# A minibinder for Pneumocystis Mediator subunit 31

The target was Mediator of RNA polymerase II transcription subunit 31 from Pneumocystis.

Target sequence: MNNNDDILDDVFELRRFEQELEFIQCLASPWYLNFLAQSKYLSCPVFLNYLKYLEYWRRPEYAQFLTYPICLYHLTLLNDEQFRIDISREDLARRMNDEIYYQWLDGQLSTNEVDIKMNDSGVIGGV

Starting binder: MISKKELLEQLKEIGKELFEVVKEYVSSDDFAELIERLEELKERLDELVDLVEENDDDDDPEFDREAWKLVRVFLQRLFDYKQYFEKAARRQ

Co-folded model of the target and the binder:
Amino acid sequence: MNNNDDILDDVFELRRFEQELEFIQCLASPWYLNFLAQSKYLSCPVFLNYLKYLEYWRRPEYAQFLTYPICLYHLTLLNDEQFRIDISREDLARRMNDEIYYQWLDGQLSTNEVDIKMNDSGVIGGV
Amino acid sequence: MISKKELLEQLKEIGKELFEVVKEYVSSDDFAELIERLEELKERLDELVDLVEENDDDDDPEFDREAWKLVRVFLQRLFDYKQYFEKAARRQ
């Protein structure tokens, strides 16, 4: 790390801000939620406490930076224990992903789509 | 019994293995093999997380912060690379 970047970061919060922004937007993907649920992470207390910490992104001053605002809706769903269990089912994740895709498709006919579907090149682009 | 220092080193080894998988992608057309390696790394990560949870200790908050940061990064990377390789394999 060079000195100029360190100065901006005493600014540790600035780098932290970007890291947390990337993380919360990953929650927009129902397939990522399914991945976490099929692993143990949606029943892991430390991980769930981190999700509670991310609630601050609902404030307008932070929400304005979200490319995929649906991640906040998914964050709300993750507060519900039954949803955390249910999203381990592939059929639920597929239905959620399909609904996002159809909203995106409908938005191609208008201009109001939240684009949270990773496009065909999006696996590496999503990182 | 694994020490916190050794546990962090094993977590960092996951990152090194992920890097090697990406490097092999450049020279490989066997995406099924790469996907399998990612799945093995995921299983190993999950085992390490069990140990991290067993070693969750208020006396060493830097360990907890660093370990969970690595876990979160690697979960995202494992997911993203697997998705990418699965899409690439379907194009063959």

All structures and binding effects here are model predictions, and experiments might show something different.

## The Tyr41 and Phe35 side of the target

The Val49→Ile variant was predicted to bind far worse than the starting design, which served as the template (the best design so far). Val49, on binder helix 2, had rested against target Tyr41, and with isoleucine no reliable complex emerged. One extra methylene group is a small change, which suggested little spare room beside that ring.

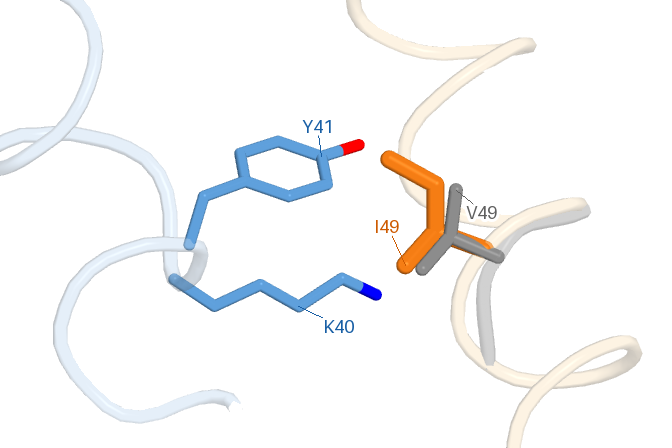
Val49→Ile overlaid on the template's pose near target Lys40 and Tyr41, with the old side chain gray, the new one orange and target residues blue. Each close-up shows one of several predicted models, with close polar atoms joined by dashes; only those that persist from model to model count as bonds in the text.

The next candidate combined Asp50→Ser, Phe79→Leu and Gln83→Leu, and predicted binding fell steeply. Asp50 had formed a salt bridge with target Lys40, while Phe79, on helix 3, had nestled among target Trp31, Tyr32 and Phe35. Gln83 had no lasting contact. Losing either the charge or the ring could have been costly, but the candidate could not be placed with confidence and the swaps were not separated.

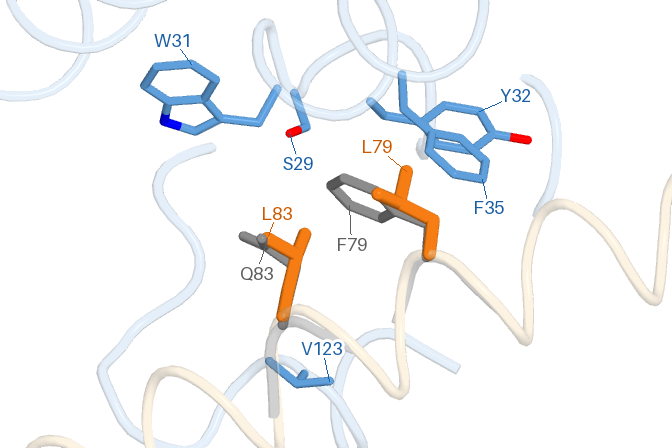
Phe79→Leu and Gln83→Leu overlaid on the template's pose, with target Trp31, Tyr32 and Phe35.

For Lys42→Glu, the computed result was a large loss relative to the template. This helix 2 lysine had lain against target Phe35 and hydrogen-bonded to Ser39. Glutamate is shorter and oppositely charged, probably a poor neighbor for an aromatic face, and it left the binding mode unresolved.

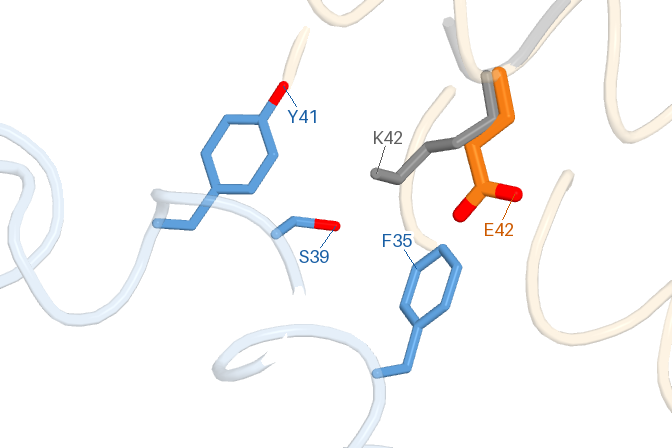
Lys42→Glu overlaid on the template's pose beside target Phe35, Ser39 and Tyr41.

Together, Asp46→Glu, Glu53→Leu and Lys69→Arg made the modelled binder much less sticky, with no dependable pose. Asp46 had hydrogen-bonded to the backbone of target Lys40 and to Tyr41, whereas Glu53 and Lys69 had only grazed target Cys44 and Gln19, respectively. Lengthening the aspartate may have spoiled that hydrogen-bond geometry, though the other swaps could have contributed.

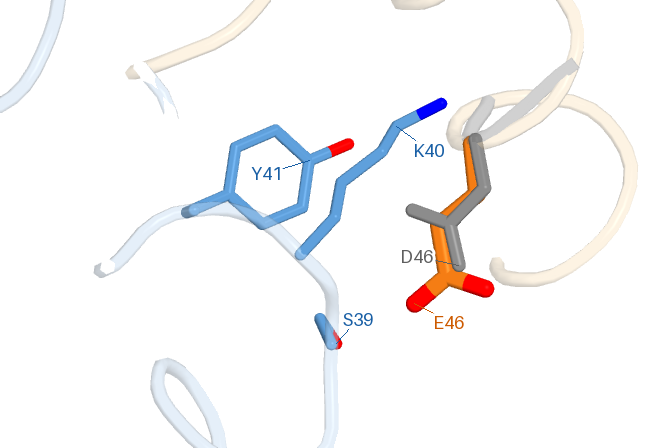
Asp46→Glu overlaid on the template's pose near target Ser39, Lys40 and Tyr41.

Lys42→Arg seemed to hurt predicted binding badly, again giving no trustworthy complex. Arginine kept the positive charge, so charge alone was apparently insufficient. Taken with the glutamate result, this suggested that lysine's slender chain and compact tip suited the space by target Phe35 and Ser39.

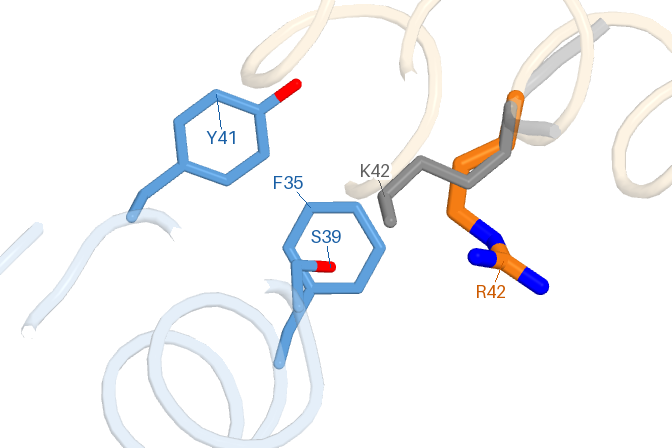
Lys42→Arg overlaid on the template's pose beside target Phe35, Ser39 and Tyr41.

## Helix 3 and the face around target Phe23

The candidate carrying Asp56→Glu, Leu75→Phe and Lys87→Arg was expected to bind far worse, and its placement was uncertain. Leu75 had sat against target Phe35 and Tyr41. Asp56, in a loop, had merely brushed target Val46, as Lys87 had target Asn119. Crowding by the new ring at 75 was a plausible cause, though it was not tested alone.

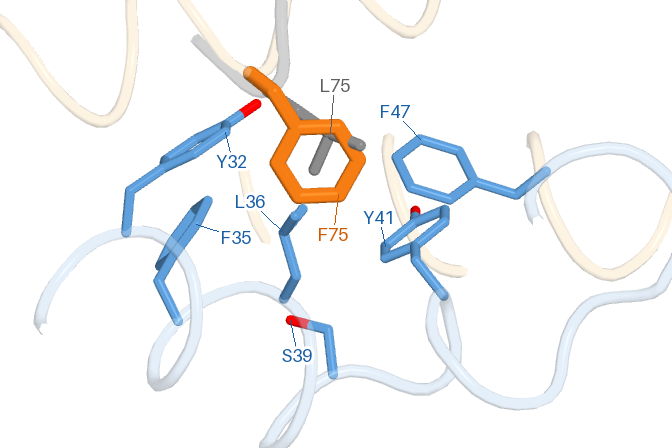
Leu75→Phe overlaid on the template's pose among target Tyr32, Phe35, Leu36 and Tyr41.

Next came Arg72→Val, which worsened predicted binding. Arg72 had stretched from helix 3 across target Phe23, Phe47 and Tyr50, while valine yielded no convincing arrangement. Although hydrophobic, a short, branched side chain probably could not reach those rings.

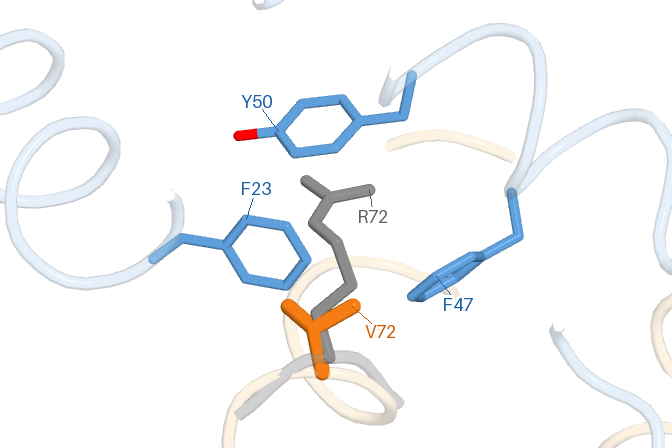
Arg72→Val overlaid on the template's pose facing target Phe23, Phe47 and Tyr50.

Asp46→Val, Glu53→Leu and Arg72→His together gave a heavy loss in computed binding, with no settled pose. Valine could not make the side-chain hydrogen bonds of binder Asp46, and histidine lacked arginine's reach toward the target's aromatic rings. Either might have explained the loss, and Glu53→Leu could not be excluded.

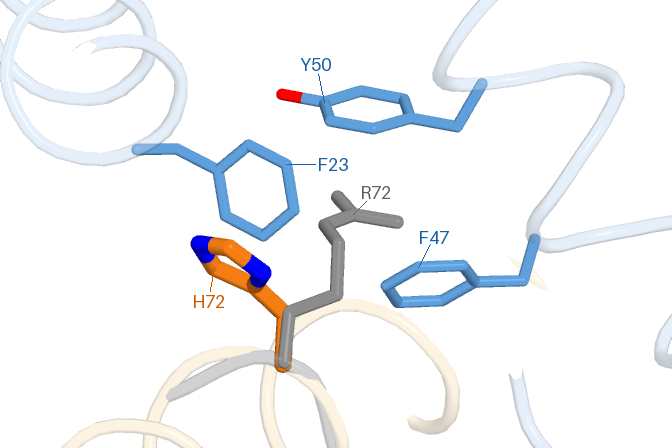
Arg72→His overlaid on the template's pose facing target Phe23, Phe47 and Tyr50.

Lys69→Ala made the binder stickier in the prediction, and this candidate became the template. The lysine had only skimmed target Gln19, and the alanine made no consistent contact, so the contacts did not explain the gain. Perhaps removing a long, charged chain let helix 3 settle more easily; alanine also favors helices.

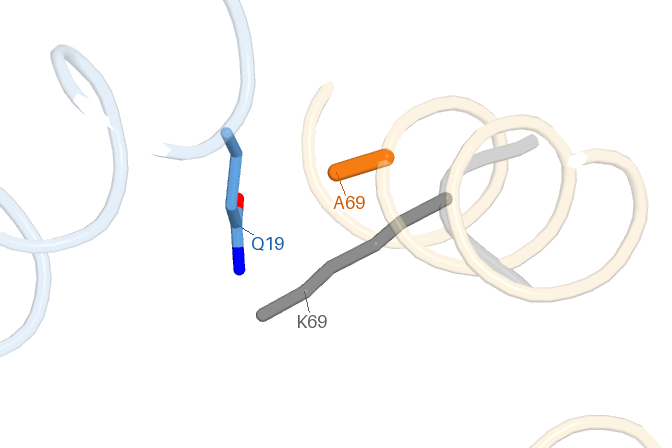
Lys69→Ala next to target Gln19.

The combination of Val26→Lys, Arg65→Leu and Arg72→Met seemed not to matter for predicted binding, so the template stayed. Position 26, on helix 1, remained out of contact. Leu65 met target Arg16, Tyr50 and Tyr53, where the arginine had held nothing steadily. Arg72 had touched target Phe23 and Tyr50 in this template, while Met72 touched Phe23, Tyr41 and Phe47. The pose shifted, and binder Glu62 paired with target Arg16, yet the added contacts brought no net benefit.

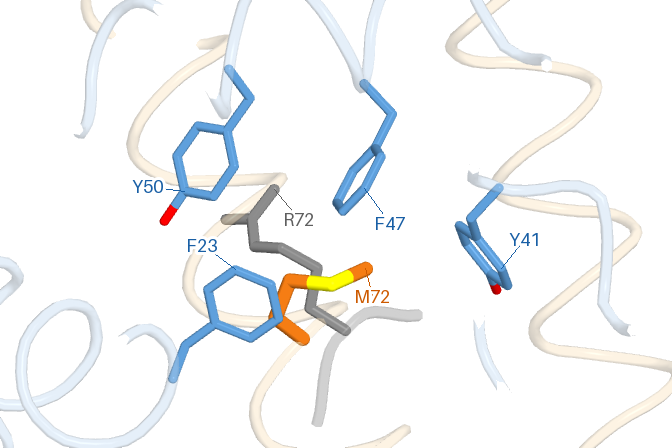
Arg72→Met with target Phe23, Tyr41, Phe47 and Tyr50.

The variant with Val49→Ala, Val71→Ile and Gln76→Thr was predicted to bind better, and all three swaps were carried forward. Ala49 still touched target Tyr41, and Ile71 now leaned on that ring, which Val71 had hardly reached. Thr76 kept the glutamine's contact with target Cys26 and added Glu22. Trimming one neighbor of Tyr41 while enlarging another may have improved the fit, consistent with the poor showing of isoleucine at 49, but no single swap could be credited.

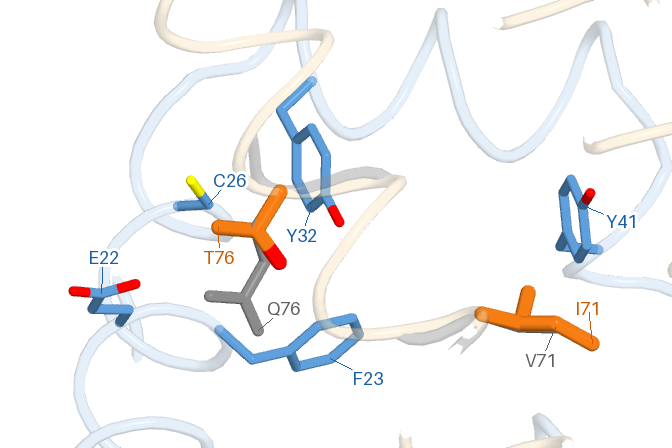
Gln76→Thr and Val71→Ile near target Glu22, Cys26 and Tyr41, with the old binder overlaid on the new pose.

Adding Asp56→Tyr, Arg72→Met and Lys87→Arg improved computed binding and produced the next template. Tyr56 packed against target Val46, which the aspartate had scarcely met. Met72 kept target Phe23 and exchanged Tyr50 for Phe47, while position 87 stayed clear of the target. As the pose shifted, binder Glu53 settled against target Cys44 and Val46, and binder Glu62 formed a salt bridge with Arg16. Methionine's long, flexible chain plausibly suited the aromatic patch, but it had also appeared in a neutral candidate, so the gain belonged to the set.

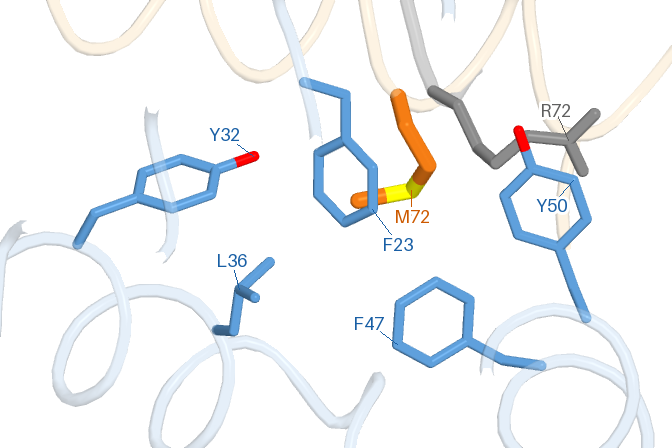
Arg72→Met with target Phe23, Tyr32, Leu36, Phe47 and Tyr50.

## The aromatic contacts and their flanks

For Phe19→Lys, Leu70→Thr and Phe79→Trp, the predicted result was parity with the template, which was retained. On helix 1, Phe19 had touched target Val11, whereas Lys19 hydrogen-bonded to the backbone of target Asp5. Position 70 traded a glancing contact with target Gln19 for packing on Phe12. Trp79 kept all three aromatic partners, suggesting room for a larger ring. New contacts from binder Lys12, Met72 and Phe74 may have been offset by Val73 and Arg77 losing their packing on target Glu22.

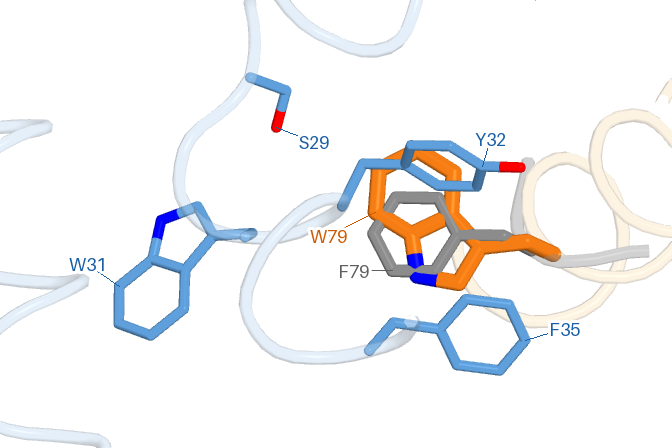
Phe79→Trp among target Ser29, Trp31, Tyr32 and Phe35.

Glu53→Met, Asp64→Val and Leu75→Tyr left the modelled binder far less sticky. Met53 kept target Cys44 but gave up Val46 for Lys40 and Tyr41, and position 64 still only brushed target Val46. Tyr75 retained both of leucine's partners and even added a hydrogen bond to target Tyr41. However, binder Asp46, Trp68 and Ala69 lost their packing on target Tyr41, Cys44 and Arg16, respectively. As with phenylalanine, a ring at 75 may have disturbed the surrounding fit, though neither was tried alone.

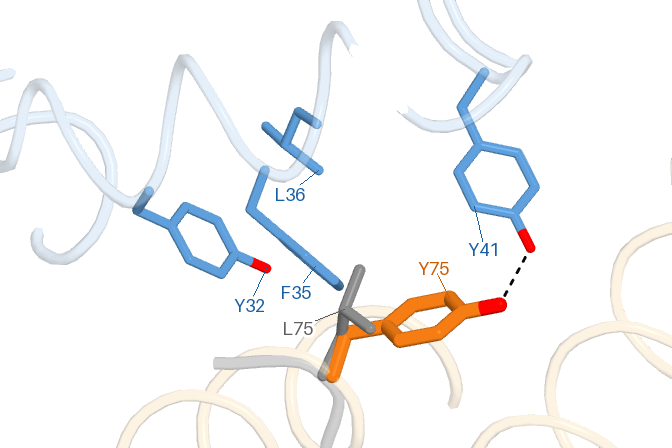
Leu75→Tyr among target Tyr32, Phe35, Leu36 and Tyr41.

The set Lys12→Ala, Ala69→Gln and Arg77→Tyr seemed very damaging to predicted binding, and no credible complex was found. Lys12 had made no regular contact, but Ala69 by now sat against target Arg16, and Arg77 both packed and formed a salt bridge with target Glu22. Glutamine may have crowded the former site, and tyrosine could not supply the charge at the latter.

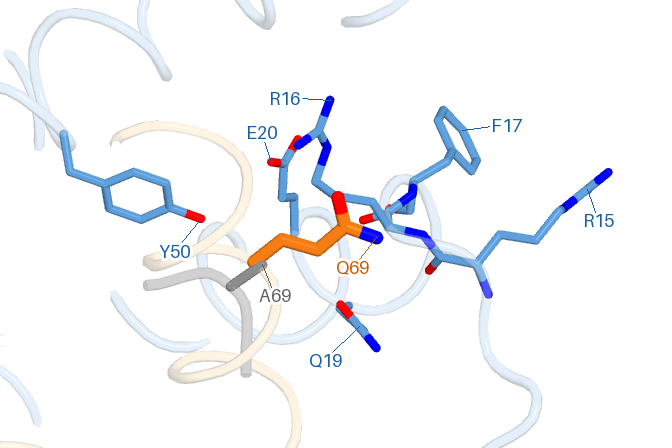
Ala69→Gln overlaid on the template's pose near target Arg16, Gln19, Glu20 and Tyr50.

The Trp68→Val, Phe74→Ala and Thr76→Tyr variant was computed to bind far worse. Trp68 had spanned target Tyr41, Cys44, Val46, Phe47 and Tyr50, and valine reached only Phe47 and Tyr50. Tyr76 packed on target Cys26 and Tyr32 but lacked threonine's hydrogen bond to Tyr32, while position 74 made no stable contact either way. Binder Tyr56 and Ile71 gained contacts, but Ala69, Val73 and Arg77 lost packing on target Arg16 or Glu22. Removing the broad indole was a likely contributor, although not an isolated one.

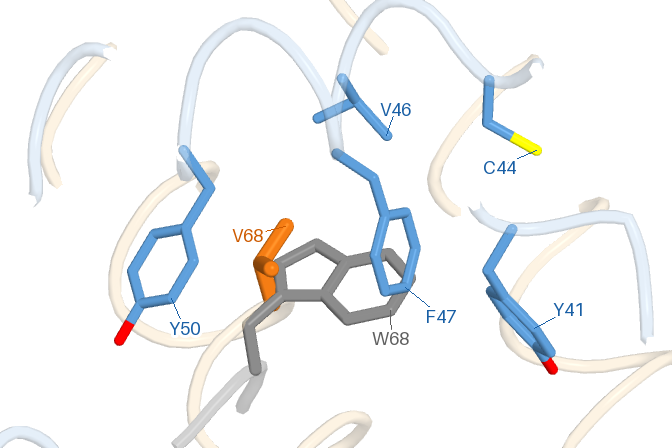
Trp68→Val facing target Tyr41, Cys44, Val46, Phe47 and Tyr50.

## What the target wants from a binder

The best design carried Val49→Ala, Asp56→Tyr, Lys69→Ala, Val71→Ile, Arg72→Met, Gln76→Thr and Lys87→Arg. It was predicted to bind far better than the start, through a confidently modelled interface.

Final binder: MISKKELLEQLKEIGKELFEVVKEYVSSDDFAELIERLEELKERLDELADLVEENYDDDDPEFDREAWALIMVFLTRLFDYKQYFERAARRQ

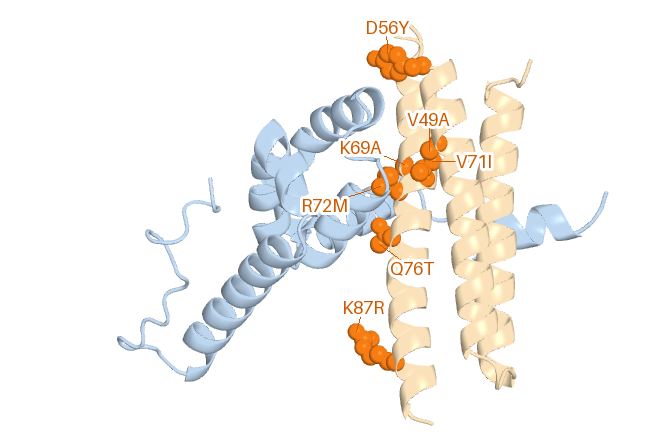
The final complex, with the target pale blue, the binder pale orange and side chains that differ from the start as orange spheres.

The predictions favored a hydrophobic helix 3 fitted to the target's aromatic face: a broad tryptophan at 68, a long, flexible methionine at 72, leucine at 75 and an aromatic ring at 79. They also favored small residues at 49 and 69, threonine at 76 by target Cys26 and Tyr32, and tyrosine at 56 over target Val46. Around this core, the preferred design kept polar partners: binder Lys42 with target Ser39, Asp46 and Asp50 with Lys40, Glu62 with Arg16, and Arg77 with Glu22.

The clearest things to avoid, from single swaps, were glutamate or arginine at 42, isoleucine at 49, valine at 72 and the original lysine at 69. Combined swaps argued more tentatively against rings at 75, shrinking Trp68 or Phe79, and replacing Asp46, Asp50, Glu53 or Arg77.